# Designing a minibinder against a MarR family regulator

The surface this binder covers is mostly one helix near the C-terminus of a MarR family transcriptional regulator from Hyphomicrobiales. Its face is largely hydrophobic, with charged side chains toward either end.

Target sequence: MIDIDPQHARLSGDETLPEVGLGLLLREADQSFNRLLRGKLAEHGVTFGQFQHLRHLWAEDGLTQVEISRRIGIEKASSTSIVESLERAGWILRERDGSDRRKIRIVLTADGRGLEARLWDCARDTNRVAAQGFRPAEMAALFAGLTRVIENLKAGR

Starting binder, 85 residues: SEEEKEDLREAITPLFEALQRAIKSGLSKETKLILLKQAKKYAKELYEEKKKDGDSSGFDVSKLDNLFNEEKLEEAFEFLKKLIQ

Backbone model:
Amino acid sequence: MIDIDPQHARLSGDETLPEVGLGLLLREADQSFNRLLRGKLAEHGVTFGQFQHLRHLWAEDGLTQVEISRRIGIEKASSTSIVESLERAGWILRERDGSDRRKIRIVLTADGRGLEARLWDCARDTNRVAAQGFRPAEMAALFAGLTRVIENLKAGR
Amino acid sequence: SEEEKEDLREAITPLFEALQRAIKSGLSKETKLILLKQAKKYAKELYEEKKKDGDSSGFDVSKLDNLFNEEKLEEAFEFLKKLIQ
């Protein structure tokens, strides 16, 4: 950069500051990934929201709807219709908690458990497409770089 | 090939260092697991490349699944140092 835009001079007391745009790239990458994943899931009759709930239940069965919605990062109200659709599909059951009867735990059925391999194939294929052309060291740098961004933003510096 | 092995060596170290930082920084369990799984994947690939060259004697591949967790980071790091050589 031969010259600094006068408007940006006050924003860059440090010549190593990156151009504005990191957040926009992160959003476009996420949206692009999810668009392809949604298409693959749809071939199995599974919505993205259903997949998000199932993946957390495969990792830890018996979560409450509040716990699942927190892990996904959606509001509980948004989770309600998805949980109902999973139940109608026969992939989950609702059970009252033995220690707190006000709590409803979401439990996988045998059919819901049986989807895991096929739907993880969807995620694996999406990752394979996204990683085309990367050497292992380049992919590692991307993972480590994204981790550093997360660390910096959590610390506020 | 030797190029593939070197590329895998170059990949494994920064992932493990990122995992160590993620643990110290208190990042989410999901983030730490992503880094751990990626490091394990490349370690397994490096092992298989070394095995093709007859250079895998003394490595217990079953340790890959048991060593890559938060409780055994030091053991995992020592295993990776030997594997990267």

The target helix presents Pro136, Ala140, Phe143, Ala144, Thr147 and Ile150. Arg135 precedes it, Arg148, Glu151 and Lys154 lie at its far end, and Arg55 sits alongside. The binder meets this surface with its first two helices and the loop between them.

Structures and binding outcomes here are all computed, and however plausible, none is measured. Each trial makes one or more swaps in the best binder so far, called the reference, and is compared with it.

## Trial 1: L15M, S25G, L27I

Here L15M, S25G and L27I sharply lower predicted binding. In the reference, binder Leu15 rests against target Ala140 and Phe143, Ser25 against target Glu151, and loop residue Leu27 against target Ile150, Glu151 and Lys154. The variant yields no reliable complex. Reshaped hydrophobic contacts or a helix end loosened by glycine could be responsible.

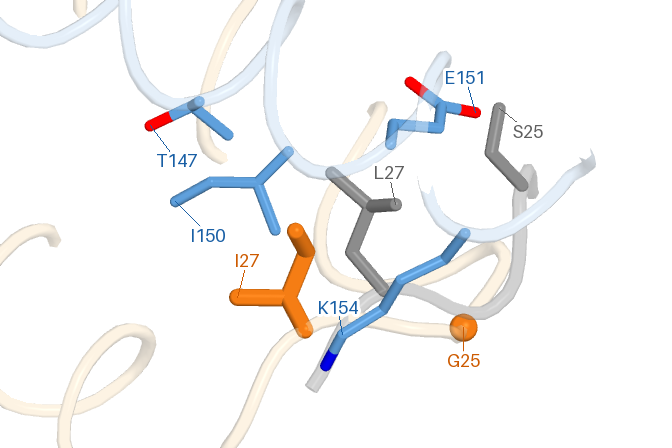
L27I and S25G near target Thr147, Ile150, Glu151 and Lys154, with old side chains gray, new ones orange and target residues blue. Here and below, any dashes link polar atoms that lie close in one sampled model; only those that persist from model to model count as bonds in the text.

## Trial 2: R21L

The R21L form is predicted to grip the target about as tightly. Arg21, on binder helix 1, forms a salt bridge with target Glu151 but lies close to the like charge of target Arg148. Leucine lies against both. Losing an attraction and a repulsion together may roughly cancel, and the reference stays.

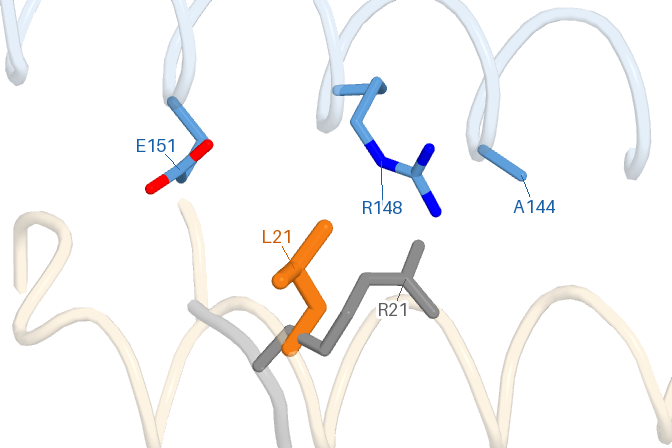
R21L beside target Ala144, Arg148 and Glu151.

## Trial 3: L8S, R21A, E30D

For L8S, R21A and E30D, the prediction is strongly affinity-reducing. No dependable pose emerges. The swaps shorten side chains that reach target Pro136, Glu151 and Arg55, respectively. Since the binder has just tolerated losing Arg21, polar serine replacing hydrophobic Leu8 is a reasonable suspect, though unproven.

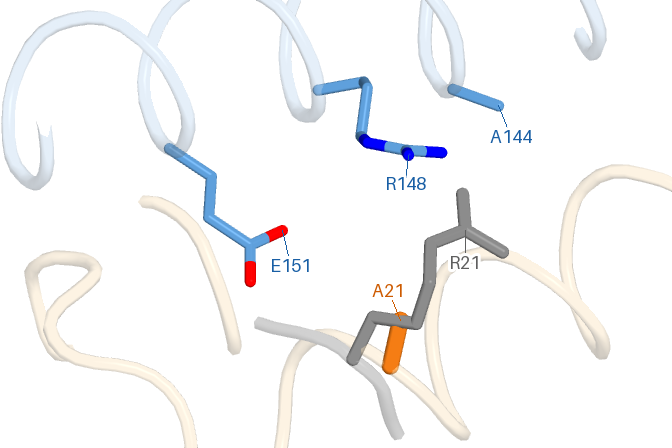
R21A beside target Ala144, Arg148 and Glu151.

## Trial 4: P14T, L35N, Q38L

With P14T, L35N and Q38L, predicted binding improves. On binder helix 1, Pro14 only grazes target Ala140 and Ala144, whereas threonine settles against Ala140. On helix 2, Leu35 touches target Phe143 and Thr147, whereas asparagine hydrogen-bonds to Thr147. Leu38 keeps glutamine's contact with Phe143 and offers the ring a more hydrophobic partner.

Elsewhere, binder Asp7 gains a hydrogen bond to the backbone of target Ala137, and Glu10 meets the same residue, while Leu15 loses Phe143. Removing a proline may let helix 1 sit better, but no swap can be credited alone. All three enter the reference.

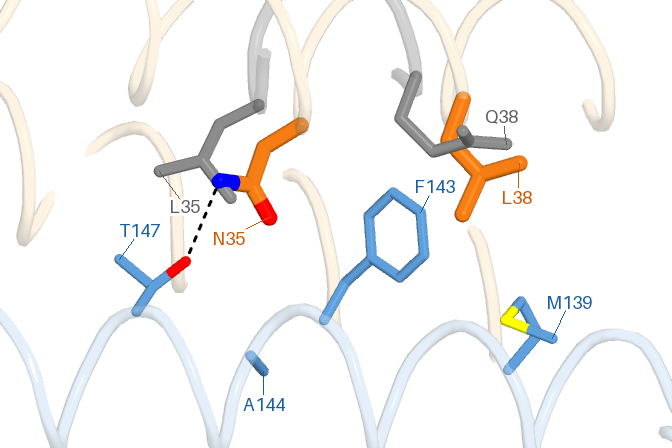
L35N and Q38L facing target Met139, Phe143, Ala144 and Thr147.

## Trial 5: T14E, L15Y, A18V

Under T14E, L15Y and A18V, predicted affinity moves far downward. In the reference, binder Thr14 and Leu15 cover target Ala140, and Ala18 covers target Ala144. The variant cannot be placed with confidence. Alanines let helices approach closely, so larger side chains here, one of them charged, may simply not fit.

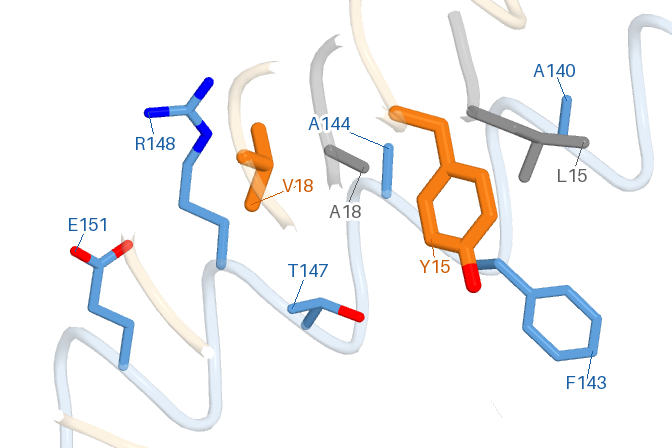
L15Y and A18V opposite target Ala140, Phe143, Ala144 and Thr147.

## Trial 6: I34L

Here I34L keeps predicted binding about steady. Ile34, on binder helix 2, leans on target Phe143, while leucine only brushes it. That contact seems to add little, and the reference is unchanged.

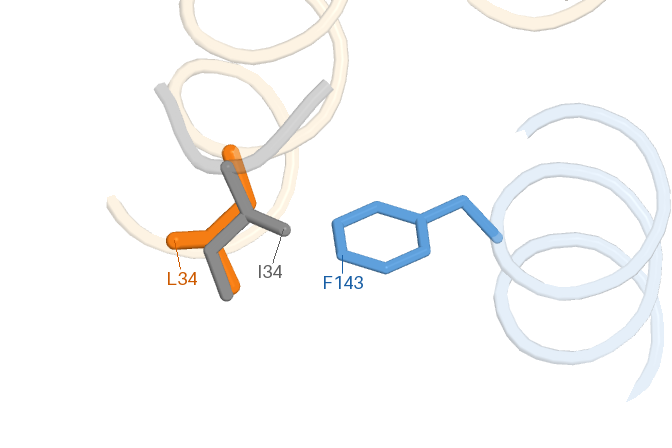
I34L next to target Phe143.

## Trial 7: D7T, L8G, L15R

The form with D7T, L8G and L15R is expected to grip far less tightly. It has no trustworthy bound structure. Threonine cannot keep binder Asp7's salt bridge to target Arg135, glycine removes the side chain covering target Pro136, and arginine brings charge to the nonpolar patch at target Ala140. Any of these could contribute.

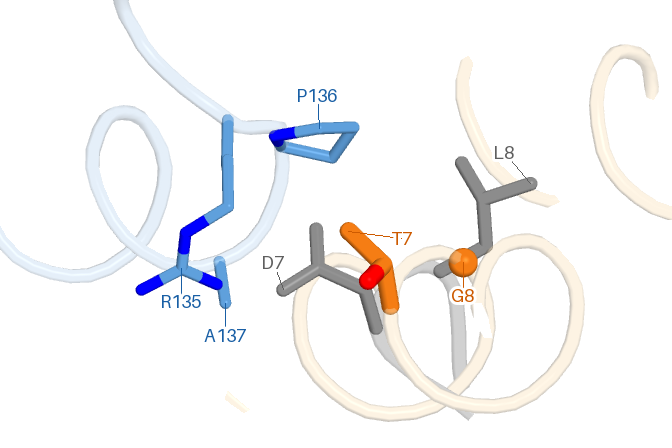
D7T and L8G, laid onto the earlier design's pose, by target Arg135, Pro136 and Ala137.

## Trial 8: E10L, T31L, N35F

For E10L, T31L and N35F, the prediction is affinity-reducing. Binder Leu10 touches target Ala137 as glutamate did. Thr31 skims target Thr147 and Ile150, and leucine skims only Ile150. Phe35 contacts target Phe143 and Thr147 but gives up asparagine's hydrogen bond. That loss may outweigh the added hydrophobic contact, although the swap is not tested alone. The reference stands.

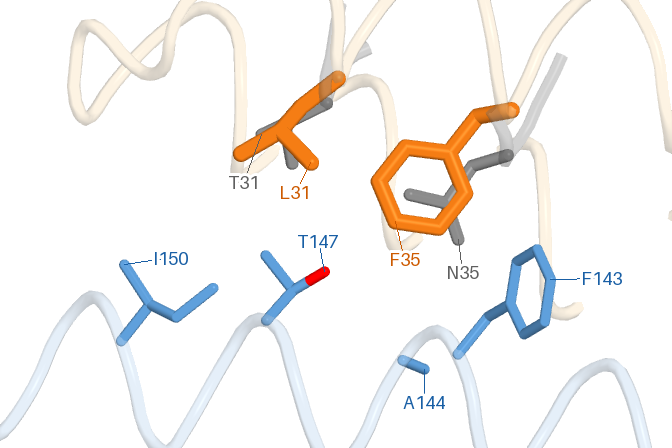
N35F and T31L near target Phe143, Ala144, Thr147 and Ile150.

## Trial 9: I34A

With I34A, modelled binding improves. Alanine still reaches target Phe143, while binder Leu15 regains that ring and Thr31 comes to rest on target Thr147. The smaller side chain probably lets the neighboring residues move closer, which would also explain why similarly bulky leucine brought no gain. Ala34 joins the reference.

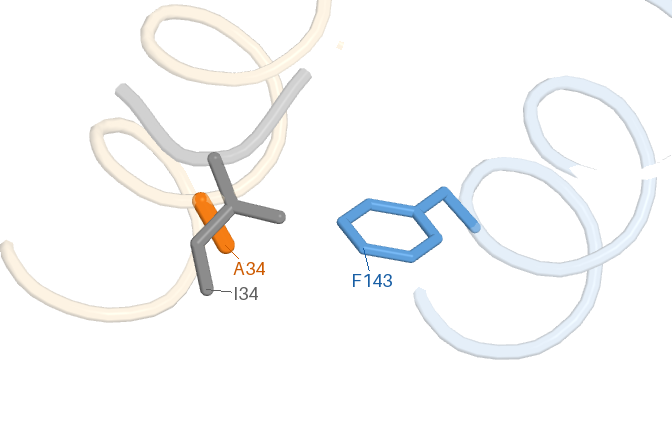
I34A next to target Phe143.

## Trial 10: E30D

Under E30D, predicted affinity hardly moves. Glu30, on binder helix 2, forms a salt bridge with target Arg55, while the shorter aspartate holds no lasting contact. The bridge appears dispensable, which makes E30D a less likely cause of the drop in trial 3. The reference keeps Glu30.

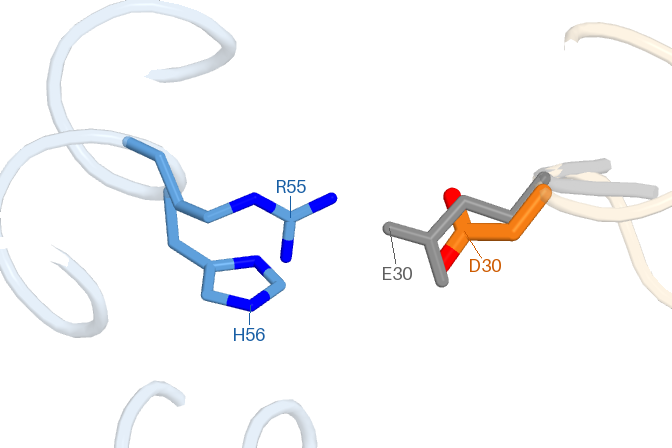
E30D near target Arg55 and His56.

## Trial 11: L27K, A34Y, Y42R

Here L27K, A34Y and Y42R greatly lower predicted binding. No convincing complex forms in the model. Positive charges replace binder Leu27, beside target Ile150 and Glu151, and Tyr42, beside target Pro136. Tyrosine also adds bulk by target Phe143, where shrinking the side chain helped. Lost hydrophobic contact and crowding are both plausible causes.

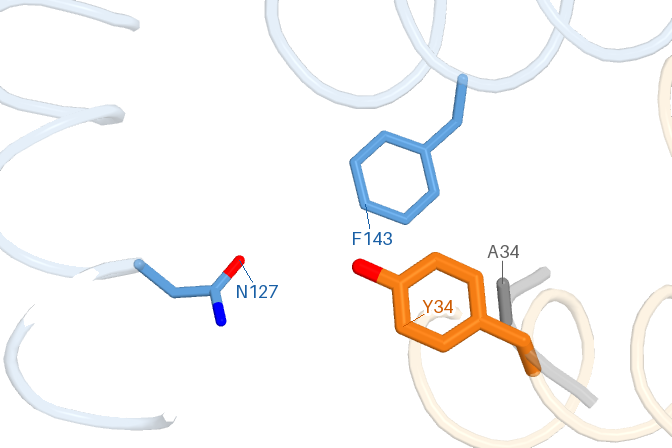
A34Y, laid onto the earlier design's pose, near target Asn127 and Phe143.

## Trial 12: S25K

The S25K form is expected to grip about as tightly. Ser25, at the end of binder helix 1, hydrogen-bonds to target Glu151 in the reference. Lysine makes a salt bridge instead, and binder Leu38 loses touch with target Met139. One polar pairing seems as good as the other here, so serine stays.

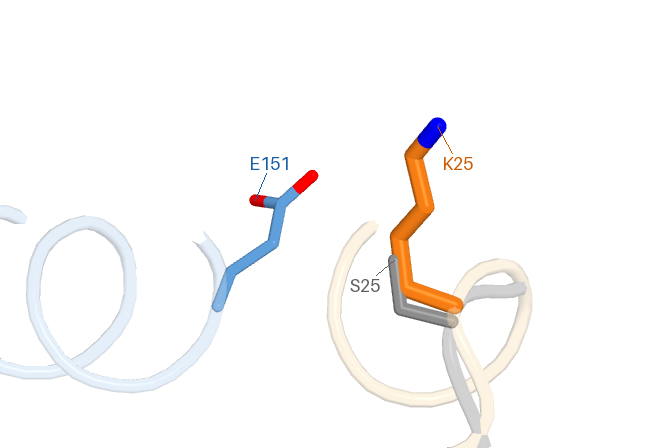
S25K beside target Glu151.

## Trial 13: L15E, E30R, A34L

For L15E, E30R and A34L, the prediction is strongly affinity-reducing. The binder's position becomes uncertain. Glutamate puts charge where Leu15 meets target Ala140 and Phe143, arginine turns the attraction to target Arg55 into a likely repulsion, and leucine restores bulk beside Phe143. Leu34 was tolerated in trial 6, so the charges are the likelier culprits.

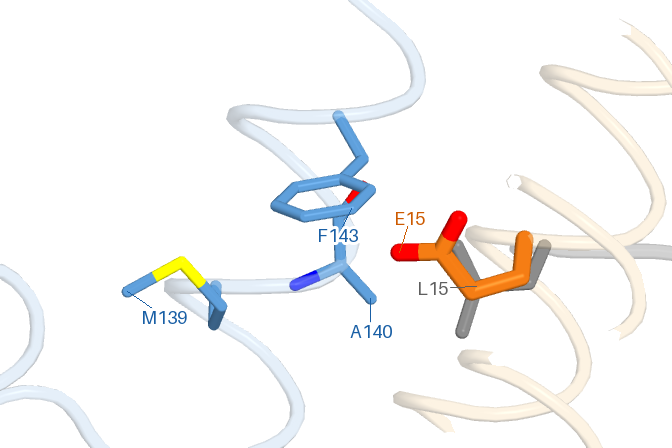
L15E, laid onto the earlier design's pose, by target Met139, Ala140 and Phe143.

## Trial 14: D65S

With D65S, computed binding holds about steady. Neither aspartate nor serine at this site on binder helix 3 keeps contact with the target, which fits the outcome. The swap is not kept.

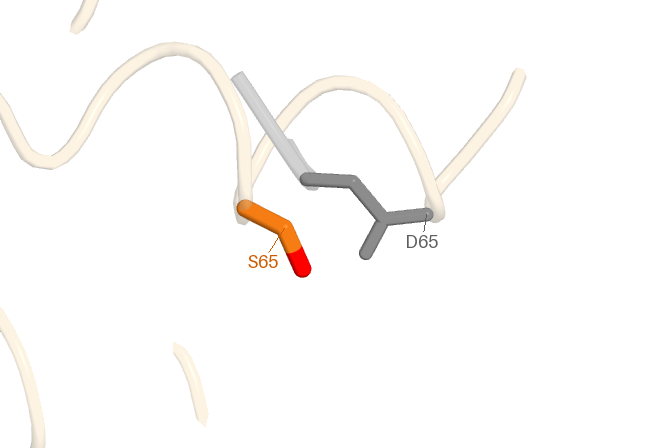
D65S, with no target residue close enough to be drawn.

## Trial 15: K81Q

Under K81Q, predicted affinity barely moves. This position on binder helix 4 has no persistent target contact before or after. Binder Leu38 loses target Met139, with no evident cause or cost. The reference stays.

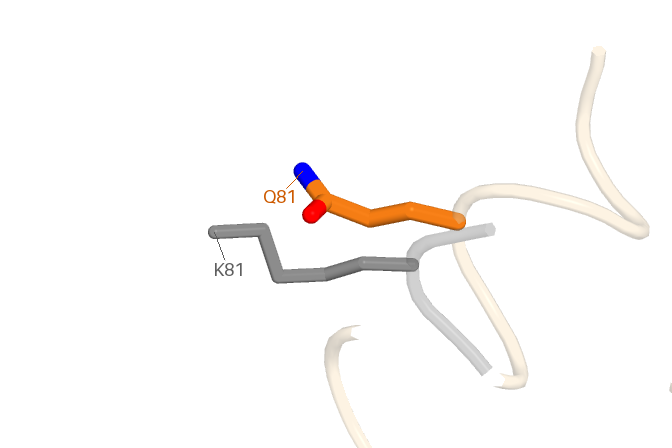
K81Q, with no target residue near enough to appear.

## Trial 16: L15A, I23V, V61I

Here L15A, I23V and V61I keep predicted binding roughly steady. Binder Ala15 loses target Phe143 and only grazes Ala140, while positions 23 and 61 make no lasting target contact. Binder Leu38 now reaches Ala140, perhaps compensating, and the bridge from Glu30 to target Arg55 disappears. Leucine is therefore not essential at position 15 in this setting, though the reference retains it.

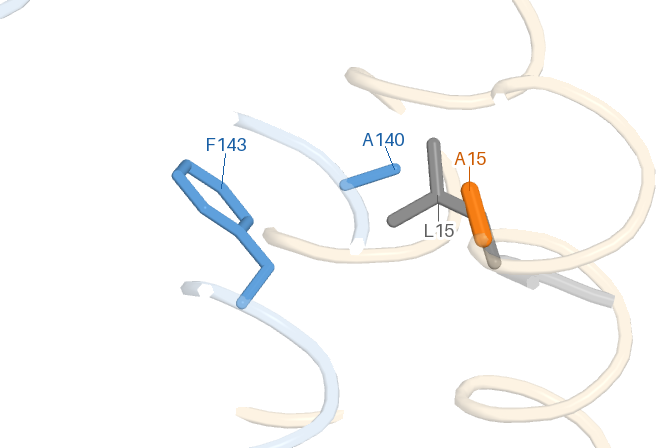
L15A opposite target Ala140 and Phe143.

## Trial 17: T14A

The T14A form is predicted to grip about as tightly. Binder Thr14 sits against target Ala140, whereas alanine makes only glancing contact with Ala140 and Ala144. Any benefit from P14T may thus come from removing proline more than from adding threonine. Thr14 remains.

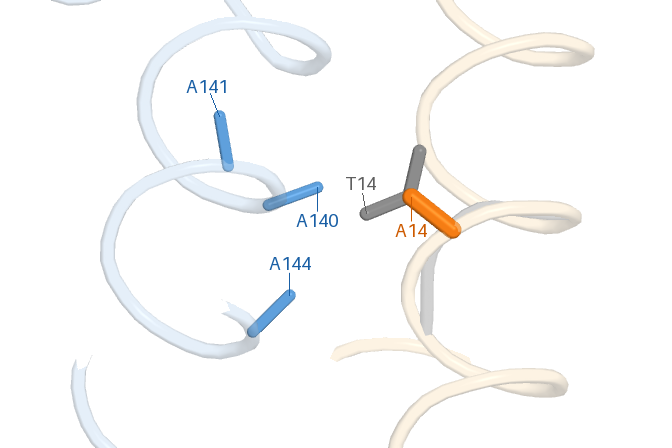
T14A opposite target Ala140, Ala141 and Ala144.

## Trial 18: D7E

For D7E, the prediction is about affinity-neutral. Like binder Asp7, glutamate forms a salt bridge with target Arg135, touches Pro136 and Ala137, and hydrogen-bonds to the Ala137 backbone. Its extra length adds contact with Arg135 without clear benefit, so Asp7 stays.

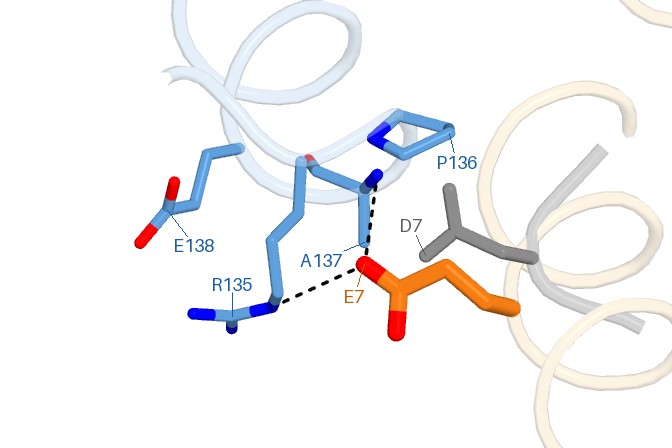
D7E beside target Arg135, Pro136, Ala137 and Glu138.

## What this target wants from a binder

The best design is the one from trial 9, carrying P14T, I34A, L35N and Q38L. It has a confidently modelled interface and is predicted to bind better than the starting binder.

Final sequence: SEEEKEDLREAITTLFEALQRAIKSGLSKETKLANLKLAKKYAKELYEEKKKDGDSSGFDVSKLDNLFNEEKLEEAFEFLKKLIQ

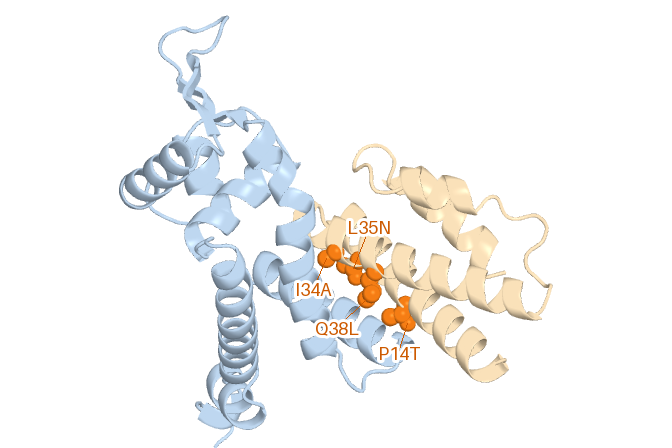
The final complex, with the target pale blue, the binder pale orange and side chains that differ from the start as orange spheres.

The predictions favor a close, mostly nonpolar fit around target Ala140, Phe143 and Ala144. On the binder, that means small residues at 14, 18 and especially 34, leucine at 38, and leucine or alanine at 15. Binder Leu8, Ala11 and Tyr42 cover target Pro136, and Leu27 covers target Ile150. These are sensible to keep, although none is changed in isolation.

The favored polar contacts are an acidic residue at binder position 7, for target Arg135 and the Ala137 backbone, and asparagine at 35, for target Thr147. Binder positions 21, 25 and 30 each tolerate a change of contact, and the distant swaps offer no predicted gain.

The predictions argue against bulk at binder position 34. More tentatively, because the evidence comes from combined swaps, they also disfavor charged or aromatic side chains at 15, phenylalanine at 35, and the loss of hydrophobic cover over target Pro136 and Ile150.